# Reading a minibinder interface one side chain at a time

The surface this binder covers, on a TIGR03067 domain-containing protein from Gemmata, is made mostly of loops, with a short stretch of strand alongside. It is rich in arginine and proline, so charged groups sit close to small nonpolar patches. The binder, 75 residues long, meets it with two helices.

Target sequence: MKLRVVWAAALIACAVAPAPADEKDDKVKAAAAKAGAAKIEAEKLEGTWTATVGTRDGEALTKDELARLSLALVGPKAKQFIGNTTSLAAYLPEGSVNAANVNWSVTPDTSPREIDFARNYGARTSYYPGIYELKADELTLCVDFTPSPDGPPRRKRPTKFEAPKGSPYTLLTFKRAKQ

Starting binder: MAKKLSREERFEELPNIFEDLVALLRAIKRLKRAMRKDKDPDDPEYRERLEEYEEDFRELKQDFFDAVRSFLANA

Predicted complex (target, then binder):
């Protein structure tokens, strides 16, 4: 008799316990904080960037290769520019120049901090996983710019700021362009 | 058939698709060069990555010719 009552009370308490609601609220708050941190970090990265040095396949990029690279990061507050940073898409990975929709996003709560690019070709999207470091007006990227069609990236995110021979990574350092 | 613009948009993406094909060919070339210089050219990581690149190249090549074919079908 007492065991049945205690068992029923435990079931009712578990069924109406605020823990599921508290857990859902915590998840929503955590997701909002993460999105807010990513937005703040993206605002720091916004602007035009000039390539100063790079490494690909264990070899330094030439001055001519660097001169063909530029990076314009346009944030979500200018929604008409999301995915329209032609500079990045146009210079992947060998300095080609075409207007393409390229989206970018950052995950600043990791070490190294993560950046992702998504290049849209109408019915398909290529994904480019990378890492970045921002020090004042100097931006360092290490990214796998090897095109990966059809959805989530097949490519492994780099874990270090290096591009050794035989690796798929390109290491780039930019300075913020004036104005 | 009502959306001529979507076919025209696919055709306008051809330069981007071509640049990605070139990027994949260069990545394949670099990987094959690394495999020749490695003491273990049968390393599963190299072979897996090469298979992925070659599959990606075939898929993107198909998209390129599909876009050309679609455009010419309306010419």
């Amino acid at each position: 008799m007492k065991l049945r009552v205690v068992w029923a009370a435990a079931l009712i308490a578990c069924a109406v316990a605020p823990a599921p609601a508290d857990e859902k609220d915590d998840k929503v708050k955590a997701a909002a904080a993460k999105a807010g941190a990513a937005k703040i970090e993206a605002e720091k990265l916004e602007g035009t960037w000039t390539a100063t040095v790079g490494t690909r396949d264990g070899e330094a990029l030439t001055k001519d290769e660097l001169a063909r690279l530029s990076l314009a990061l346009v944030g979500p507050k200018a929604k008409q520019f999301i995915g329209n940073t032609t500079s990045l898409a146009a210079y992947l990975p060998e300095g080609s120049v075409n207007a393409a929709n390229v989206n970018w996003s950052v995950t600043p709560d990791t070490s190294p901090r993560e950046i992702d690019f998504a290049r849209n070709y109408g019915a398909r999207t290529s994904y480019y996983p990378g890492i970045y470091e921002l020090k004042a007006d100097e931006l360092t990227l290490c990214v796998d710019f090897t095109p990966s069609p059809d959805g989530p990236p097949r490519r492994k995110r780099p874990t270090k700021f290096e591009a050794p021979k035989g690796s798929p990574y390109t290491l780039l350092t930019f300075k913020r362009a004036k104005q | 058939m009502a959306k001529k613009l979507s076919r025209e948009e696919r055709f306008e993406e051809l330069p981007n698709i071509f640049e990605d094909l070139v990027a994949l060919l260069r990545a394949i070339k670099r990987l094959k060069r690394a495999m020749r210089k490695d003491k273990d050219p049968d390393d599963p990581e190299y072979r897996e990555r090469l298979e992925e690149y070659e599959e990606d190249f075939r898929e993107l090549k198909q998209d390129f010719f599909d876009a050309v074919r679609s455009f010419l079908a309306n010419a």

None of these binders has been made or assayed, so every structure and binding effect here is a prediction. Each mutant carries one swap and is compared with the running best, initially the starting design.

## 1. Glu13 to Leu

Glu13, on the binder's first helix, rests against the target's Tyr121. My guess is that swapping it for leucine leaves binding essentially unchanged.

The leucine keeps Tyr121 and also reaches the target's Asn101. Elsewhere, the binder's Asp20 gains a hydrogen bond to target Tyr128, and its Leu60 meets Tyr121. These additions bring no evident benefit, and the glutamate stays.

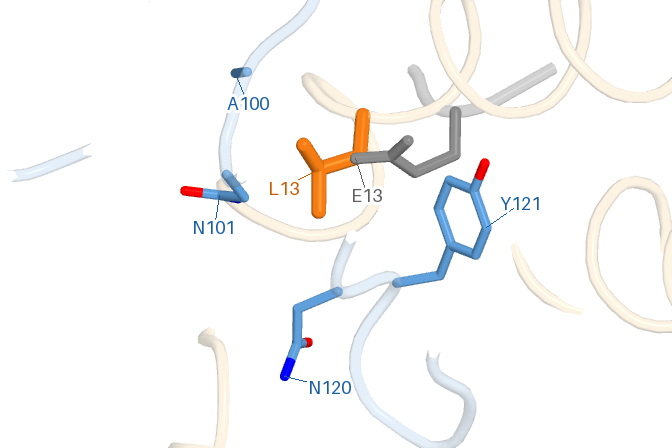
Glu13 to Leu near the target's Asn101 and Tyr121, with the old side chain gray, the new one orange and target residues blue. The close-ups each come from a single predicted structure, whose polar contacts are dashed; the text counts only contacts that most of the models share.

## 2. Tyr53 to Leu

Tyr53, on the binder's second helix, lies against the target's Thr146 and Arg155. If it becomes leucine, the binder is predicted to bind far worse.

The mutant has no reliable placement on the target, so I cannot describe new contacts. A broad aromatic ring can lie along an arginine side chain, and the shorter, branched leucine is presumably a poor substitute. Tyrosine is retained.

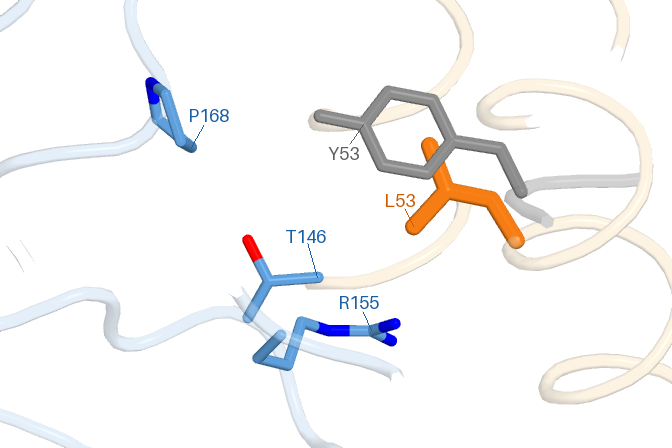
Tyr53 to Leu, with the target's Thr146, Arg155 and Pro168.

## 3. Asp56 to Asn

The binder's Asp56, a turn further along, touches the target's Pro149 and forms salt bridges with Arg154 and Arg155. Asparagine here likely makes the binder neither tighter nor looser than the running best.

The amide stays against Pro149 and hydrogen-bonds to the backbone of target Pro147. Its salt bridges go, as does the one from binder Glu59 to Arg154, but binder Glu52 picks up Arg155 and the backbone of Arg154. The new bonds may offset the lost ones. Asp56 remains.

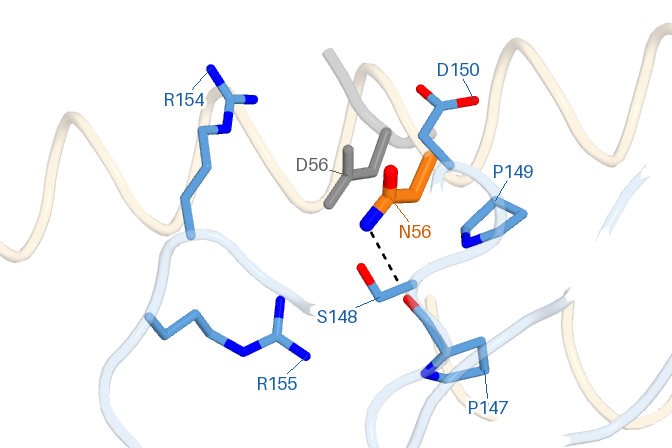
Asp56 to Asn beside the target's Pro147, Pro149, Arg154 and Arg155.

## 4. Glu19 to Ser

Glu19, on the binder's first helix, leans on the target's loop residue Ser96. The serine variant probably binds about as strongly as the running best.

The smaller side chain touches the neighboring target residue, Val97, instead. I infer that neither the length nor the charge of glutamate matters much here. The swap is not carried forward.

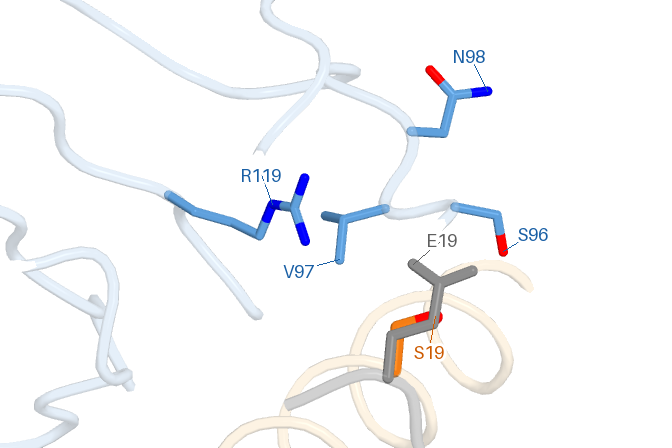
Glu19 to Ser, with the target's Ser96, Val97 and Arg119.

## 5. Asp56 to Ile

This swap returns to the binder's Asp56, which sits against target Pro149 and pairs with Arg154 and Arg155. My guess is that isoleucine weakens binding drastically.

No dependable arrangement of the complex emerges. Lost charge alone is an unlikely explanation, since asparagine is tolerated. Isoleucine also lacks side-chain hydrogen bonding and puts branched, greasy bulk next to the arginines, which may be the real cost. Aspartate is kept.

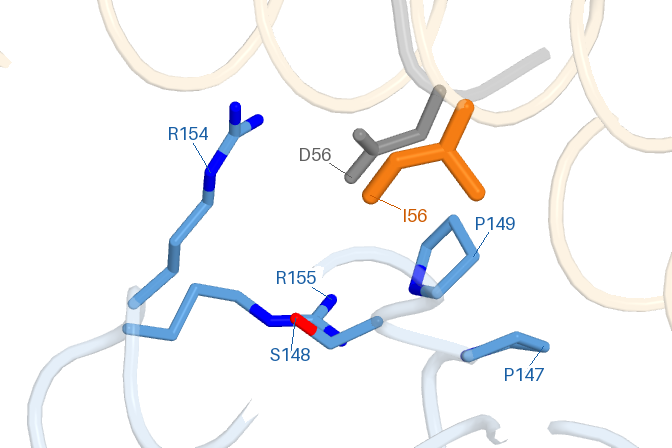
Asp56 to Ile, shown with the target's Pro149, Arg154 and Arg155.

## 6. Glu55 to Leu

Glu55, on the binder's second helix, only grazes the target's Arg154. If leucine takes its place, the binder should bind about equally well in the model.

Leucine makes fuller contact with Arg154. Arginine offers both a charged tip and a hydrocarbon stem, which may be why either neighbor is acceptable at this peripheral spot. The running best is unchanged.

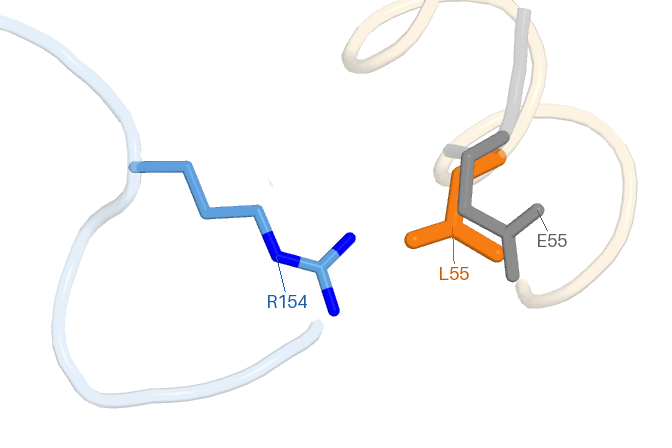
Glu55 to Leu next to the target's Arg154.

## 7. Asp56 to Glu

Here the binder's Asp56, partner to the target's Pro149, Arg154 and Arg155, is lengthened by one methylene. Glutamate likely makes the binder looser than the running best.

It still touches Pro149, but its salt bridge now goes to target Arg124, and the binder settles in a different position. Binder Arg49 loses its hydrogen bond to the backbone of target Gly166, and binder Tyr53 leaves Arg155. New contacts from the binder's Lys3, Leu5 and Asp20 evidently do not compensate. Taken with the asparagine and isoleucine mutants, this suggests that position 56 needs a short polar side chain, so Asp56 stays.

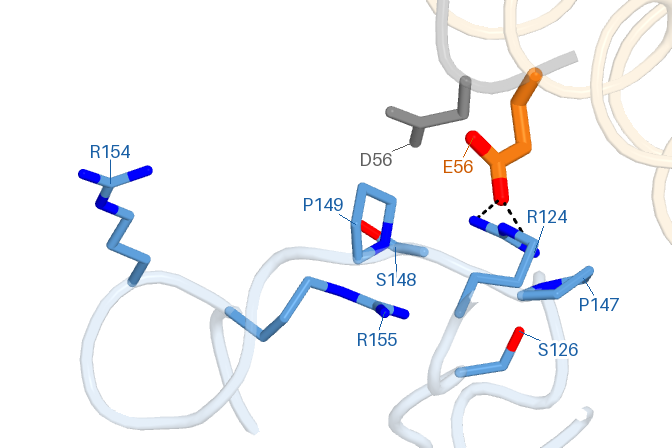
Asp56 to Glu among the target's Arg124, Pro149, Arg154 and Arg155.

## 8. Glu19 to Gln

The binder's Glu19, in contact with target Ser96, now loses its charge while keeping its size. The glutamine variant probably binds as strongly as the running best.

Glutamine only brushes the target's Ser96 and Arg119. Like serine, it suggests that this position contributes little, and it is not adopted.

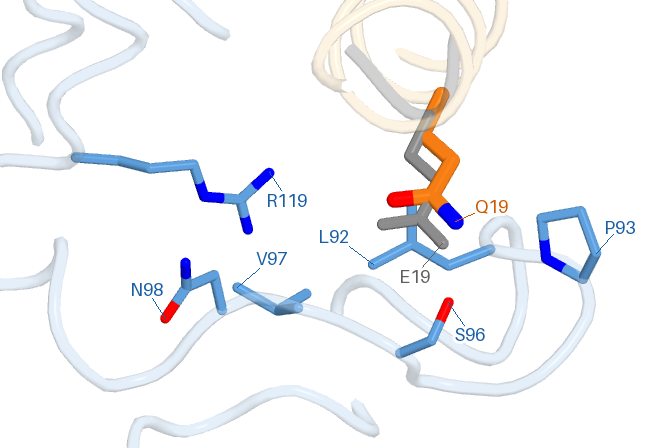
Glu19 to Gln near the target's Ser96 and Arg119.

## 9. Asp63 to Gln

Asp63, on the binder's second helix, lies against the target's Arg124 and forms a salt bridge with it. My guess is that glutamine strengthens binding.

Glutamine itself hardly reaches Arg124, but the surrounding contacts reorganize. The binder's Asp20 switches its salt bridge from target Arg119 to Arg124, and its Glu52 pairs with Arg155. Binder Glu59 comes against target Pro149 and is no longer close to the like-charged Asp150, while binder Leu24 loses target Pro147. The benefit plausibly comes from this redistribution of charge pairs. This mutant becomes the running best.

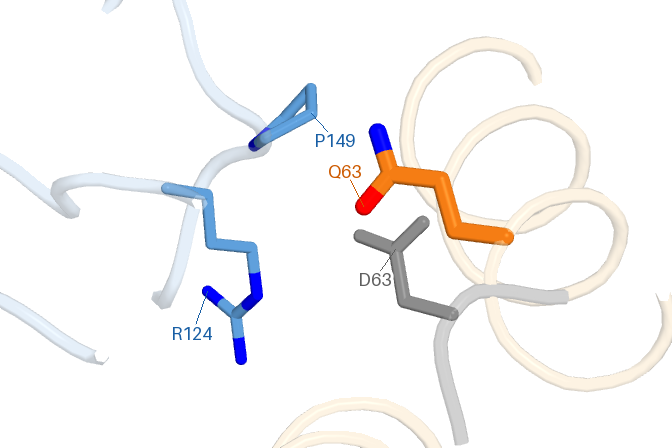
Asp63 to Gln, with the target's Arg124 and Pro149.

## 10. Leu60 to Gln

In the Gln63 design, Leu60 on the binder's second helix nestles against the target's Arg124 and Pro149. If it is swapped for glutamine, I expect the binder to bind worse.

Glutamine hydrogen-bonds to Arg124 but gives up the contact with Pro149. A proline ring and an arginine stem offer a nonpolar surface, and a hydrogen bond is apparently poor payment for uncovering it. Leucine stays.

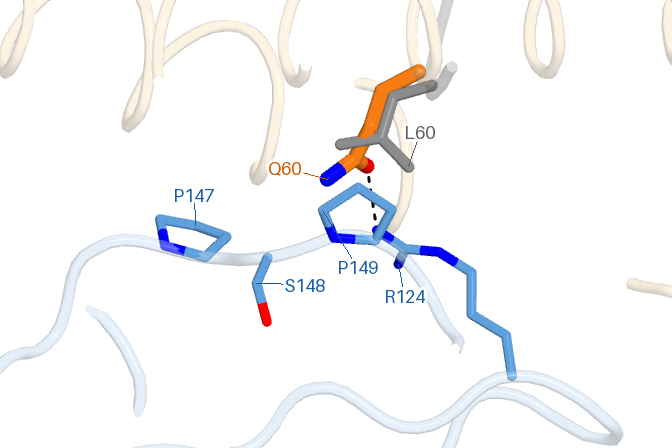
Leu60 to Gln beside the target's Arg124 and Pro149.

## 11. Ala23 to Met

Ala23, on the binder's first helix, sets its methyl group against the target's Pro147. Methionine likely leaves the binder neither tighter nor looser than the running best.

The longer chain keeps Pro147 and extends to the target's Ala90 and Tyr91. There is evidently room, though the cost of ordering a flexible side chain may cancel the added contact. Alanine is retained.

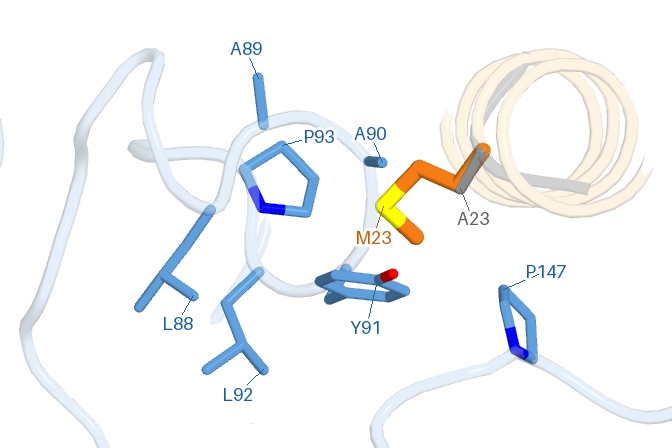
Ala23 to Met, with the target's Ala90, Tyr91 and Pro147.

## 12. Glu52 to Ser

Glu52, on the binder's second helix, touches the target's Arg154 and forms a salt bridge with Arg155. The serine variant probably binds about as strongly.

Serine hydrogen-bonds to Arg155, so a polar link survives. With the binder's Asp56 close by, the charge at position 52 may be dispensable. The swap is not taken up.

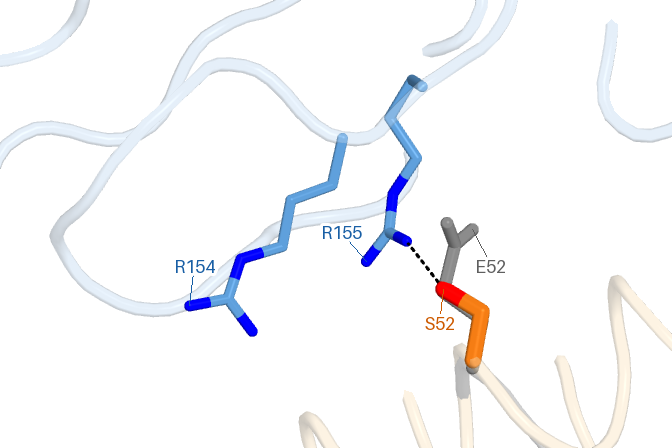
Glu52 to Ser facing the target's Arg154 and Arg155.

## 13. Asp20 to Met

Asp20, on the binder's first helix, hydrogen-bonds to the target's Tyr121, pairs with Arg124 and touches Pro147. My guess is that methionine strengthens binding.

Methionine gives up the polar bonds and lies against Tyr121 and Pro147. Around it, binder Ile17 comes onto Tyr121 and binder Gln63 hydrogen-bonds to that tyrosine. The binder's Glu13 moves from Tyr121 to target Gly122, and its Leu60 leaves Arg124. Burying a carboxylate means stripping away its water, so a nonpolar chain probably suits the space between these rings better. Met20 joins Gln63 in the running best.

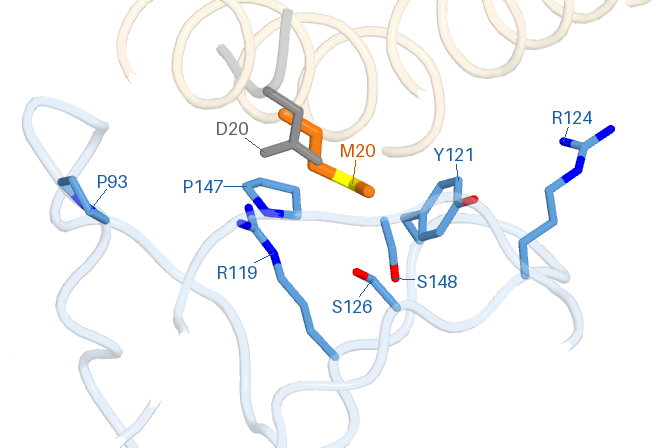
Asp20 to Met among the target's Tyr121, Arg124 and Pro147.

## 14. Ala23 to Ile

With Met20 in place, the binder's Ala23 still touches target Pro147. If it becomes isoleucine, the binder is predicted to bind equally well.

Isoleucine holds Pro147 and adds the target's Ala90. As with methionine at position 23, extra nonpolar bulk fits without apparent reward, so the methyl group may already supply what is useful. Alanine stays.

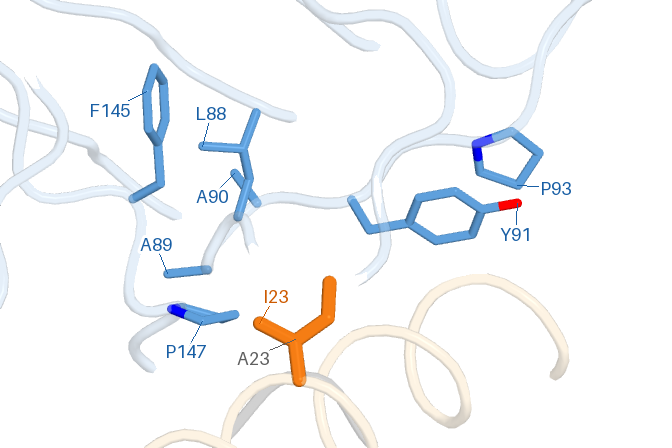
Ala23 to Ile near the target's Ala90 and Pro147.

## 15. Arg26 to Pro

Arg26, within the binder's first helix, makes only glancing contact with the target's Pro93 and Glu94. Proline likely makes the binder much looser than the running best.

It finds no lasting contact with the target, and the binder is displaced. Binder Asn16 loses its hydrogen bond to target Arg119, while binder Ile17 and Gln63 both let go of Tyr121. Proline cannot donate a helical backbone hydrogen bond, so I suspect a distorted helix explains these distant losses. Arginine is kept.

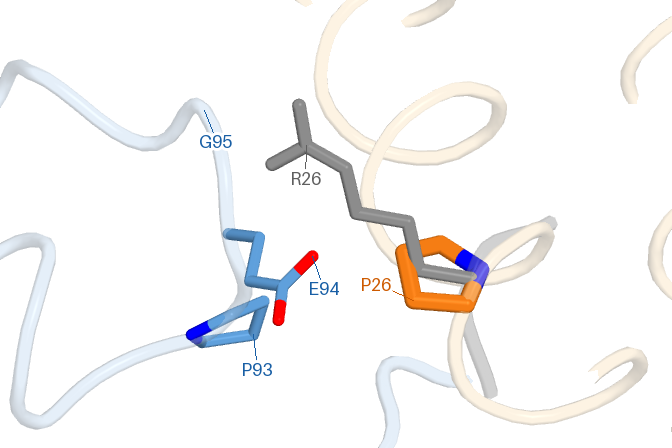
Arg26 to Pro by the target's Pro93, Glu94 and Gly95.

## 16. Tyr53 to His

The binder's Tyr53, still against the target's Thr146 and Arg155, is swapped for another aromatic residue. The histidine variant probably binds far less strongly.

Histidine keeps Thr146 but loses Arg155, and binder Glu13 regaining target Tyr121 does not make up for it. With leucine also faring badly, neither nonpolar bulk nor a small ring seems sufficient. The site appears to need tyrosine's breadth and reach, and Tyr53 remains.

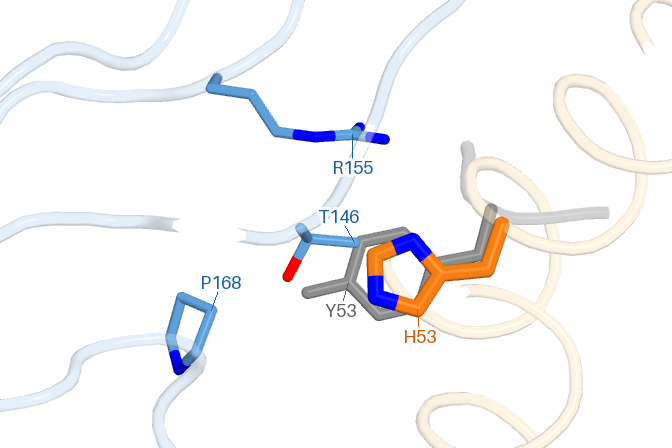
Tyr53 to His, with the target's Thr146, Arg155 and Pro168.

## 17. Arg26 to Leu

The binder's Arg26 skims the target's Pro93 and Glu94. My guess is that leucine leaves binding about the same.

Leucine rests on Pro93 and is comfortable in a helix. That arginine can be replaced this way supports the idea that proline's predicted penalty comes from the backbone. The swap is not carried forward.

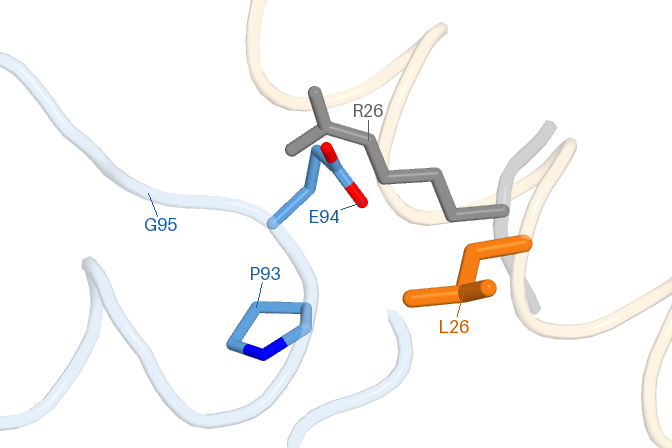
Arg26 to Leu alongside the target's Pro93 and Glu94.

## What this target wants from a binder

The best design overall carries Asp63 to Gln and Asp20 to Met. It is predicted to bind far better than the starting design, and its interface is modelled with confidence.

Final binder: MAKKLSREERFEELPNIFEMLVALLRAIKRLKRAMRKDKDPDDPEYRERLEEYEEDFRELKQQFFDAVRSFLANA

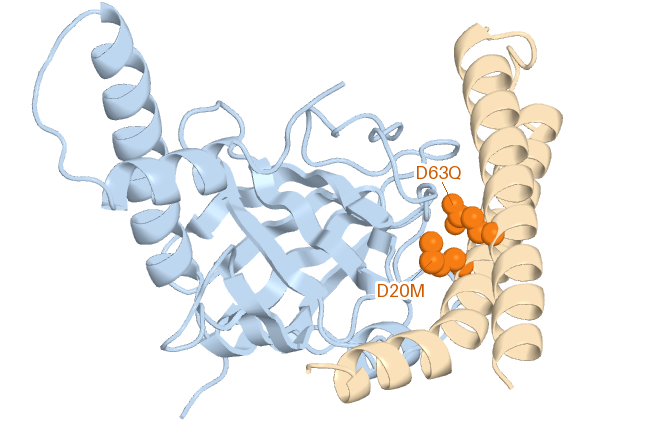
The final complex, with the target pale blue, the binder pale orange and the side chains that differ from the start as orange spheres.

The predictions favor nonpolar cover for the target's Tyr121, Pro147 and Pro149, supplied by the binder's Ile17, Met20, Ala23 and Leu60. They prefer neutral glutamine to aspartate at binder position 63, where it ends up hydrogen-bonded to Tyr121. Met20 is assessed only alongside Gln63, so its benefit may depend on that partner.

At the target's Arg154 and Arg155, the predictions favor tyrosine at binder position 53 and a short polar residue, aspartate or asparagine, at 56. Binder Asn16 and Arg49 add hydrogen bonds to target Arg119 and the Gly166 backbone, though neither is varied. Binder positions 13, 19, 23, 26, 52 and 55 each tolerate some change without predicted gain.

The swaps to avoid, by these predictions, are a smaller side chain at binder position 53, a longer or greasy one at 56, a polar one such as glutamine at 60, and proline at 26 within the first helix.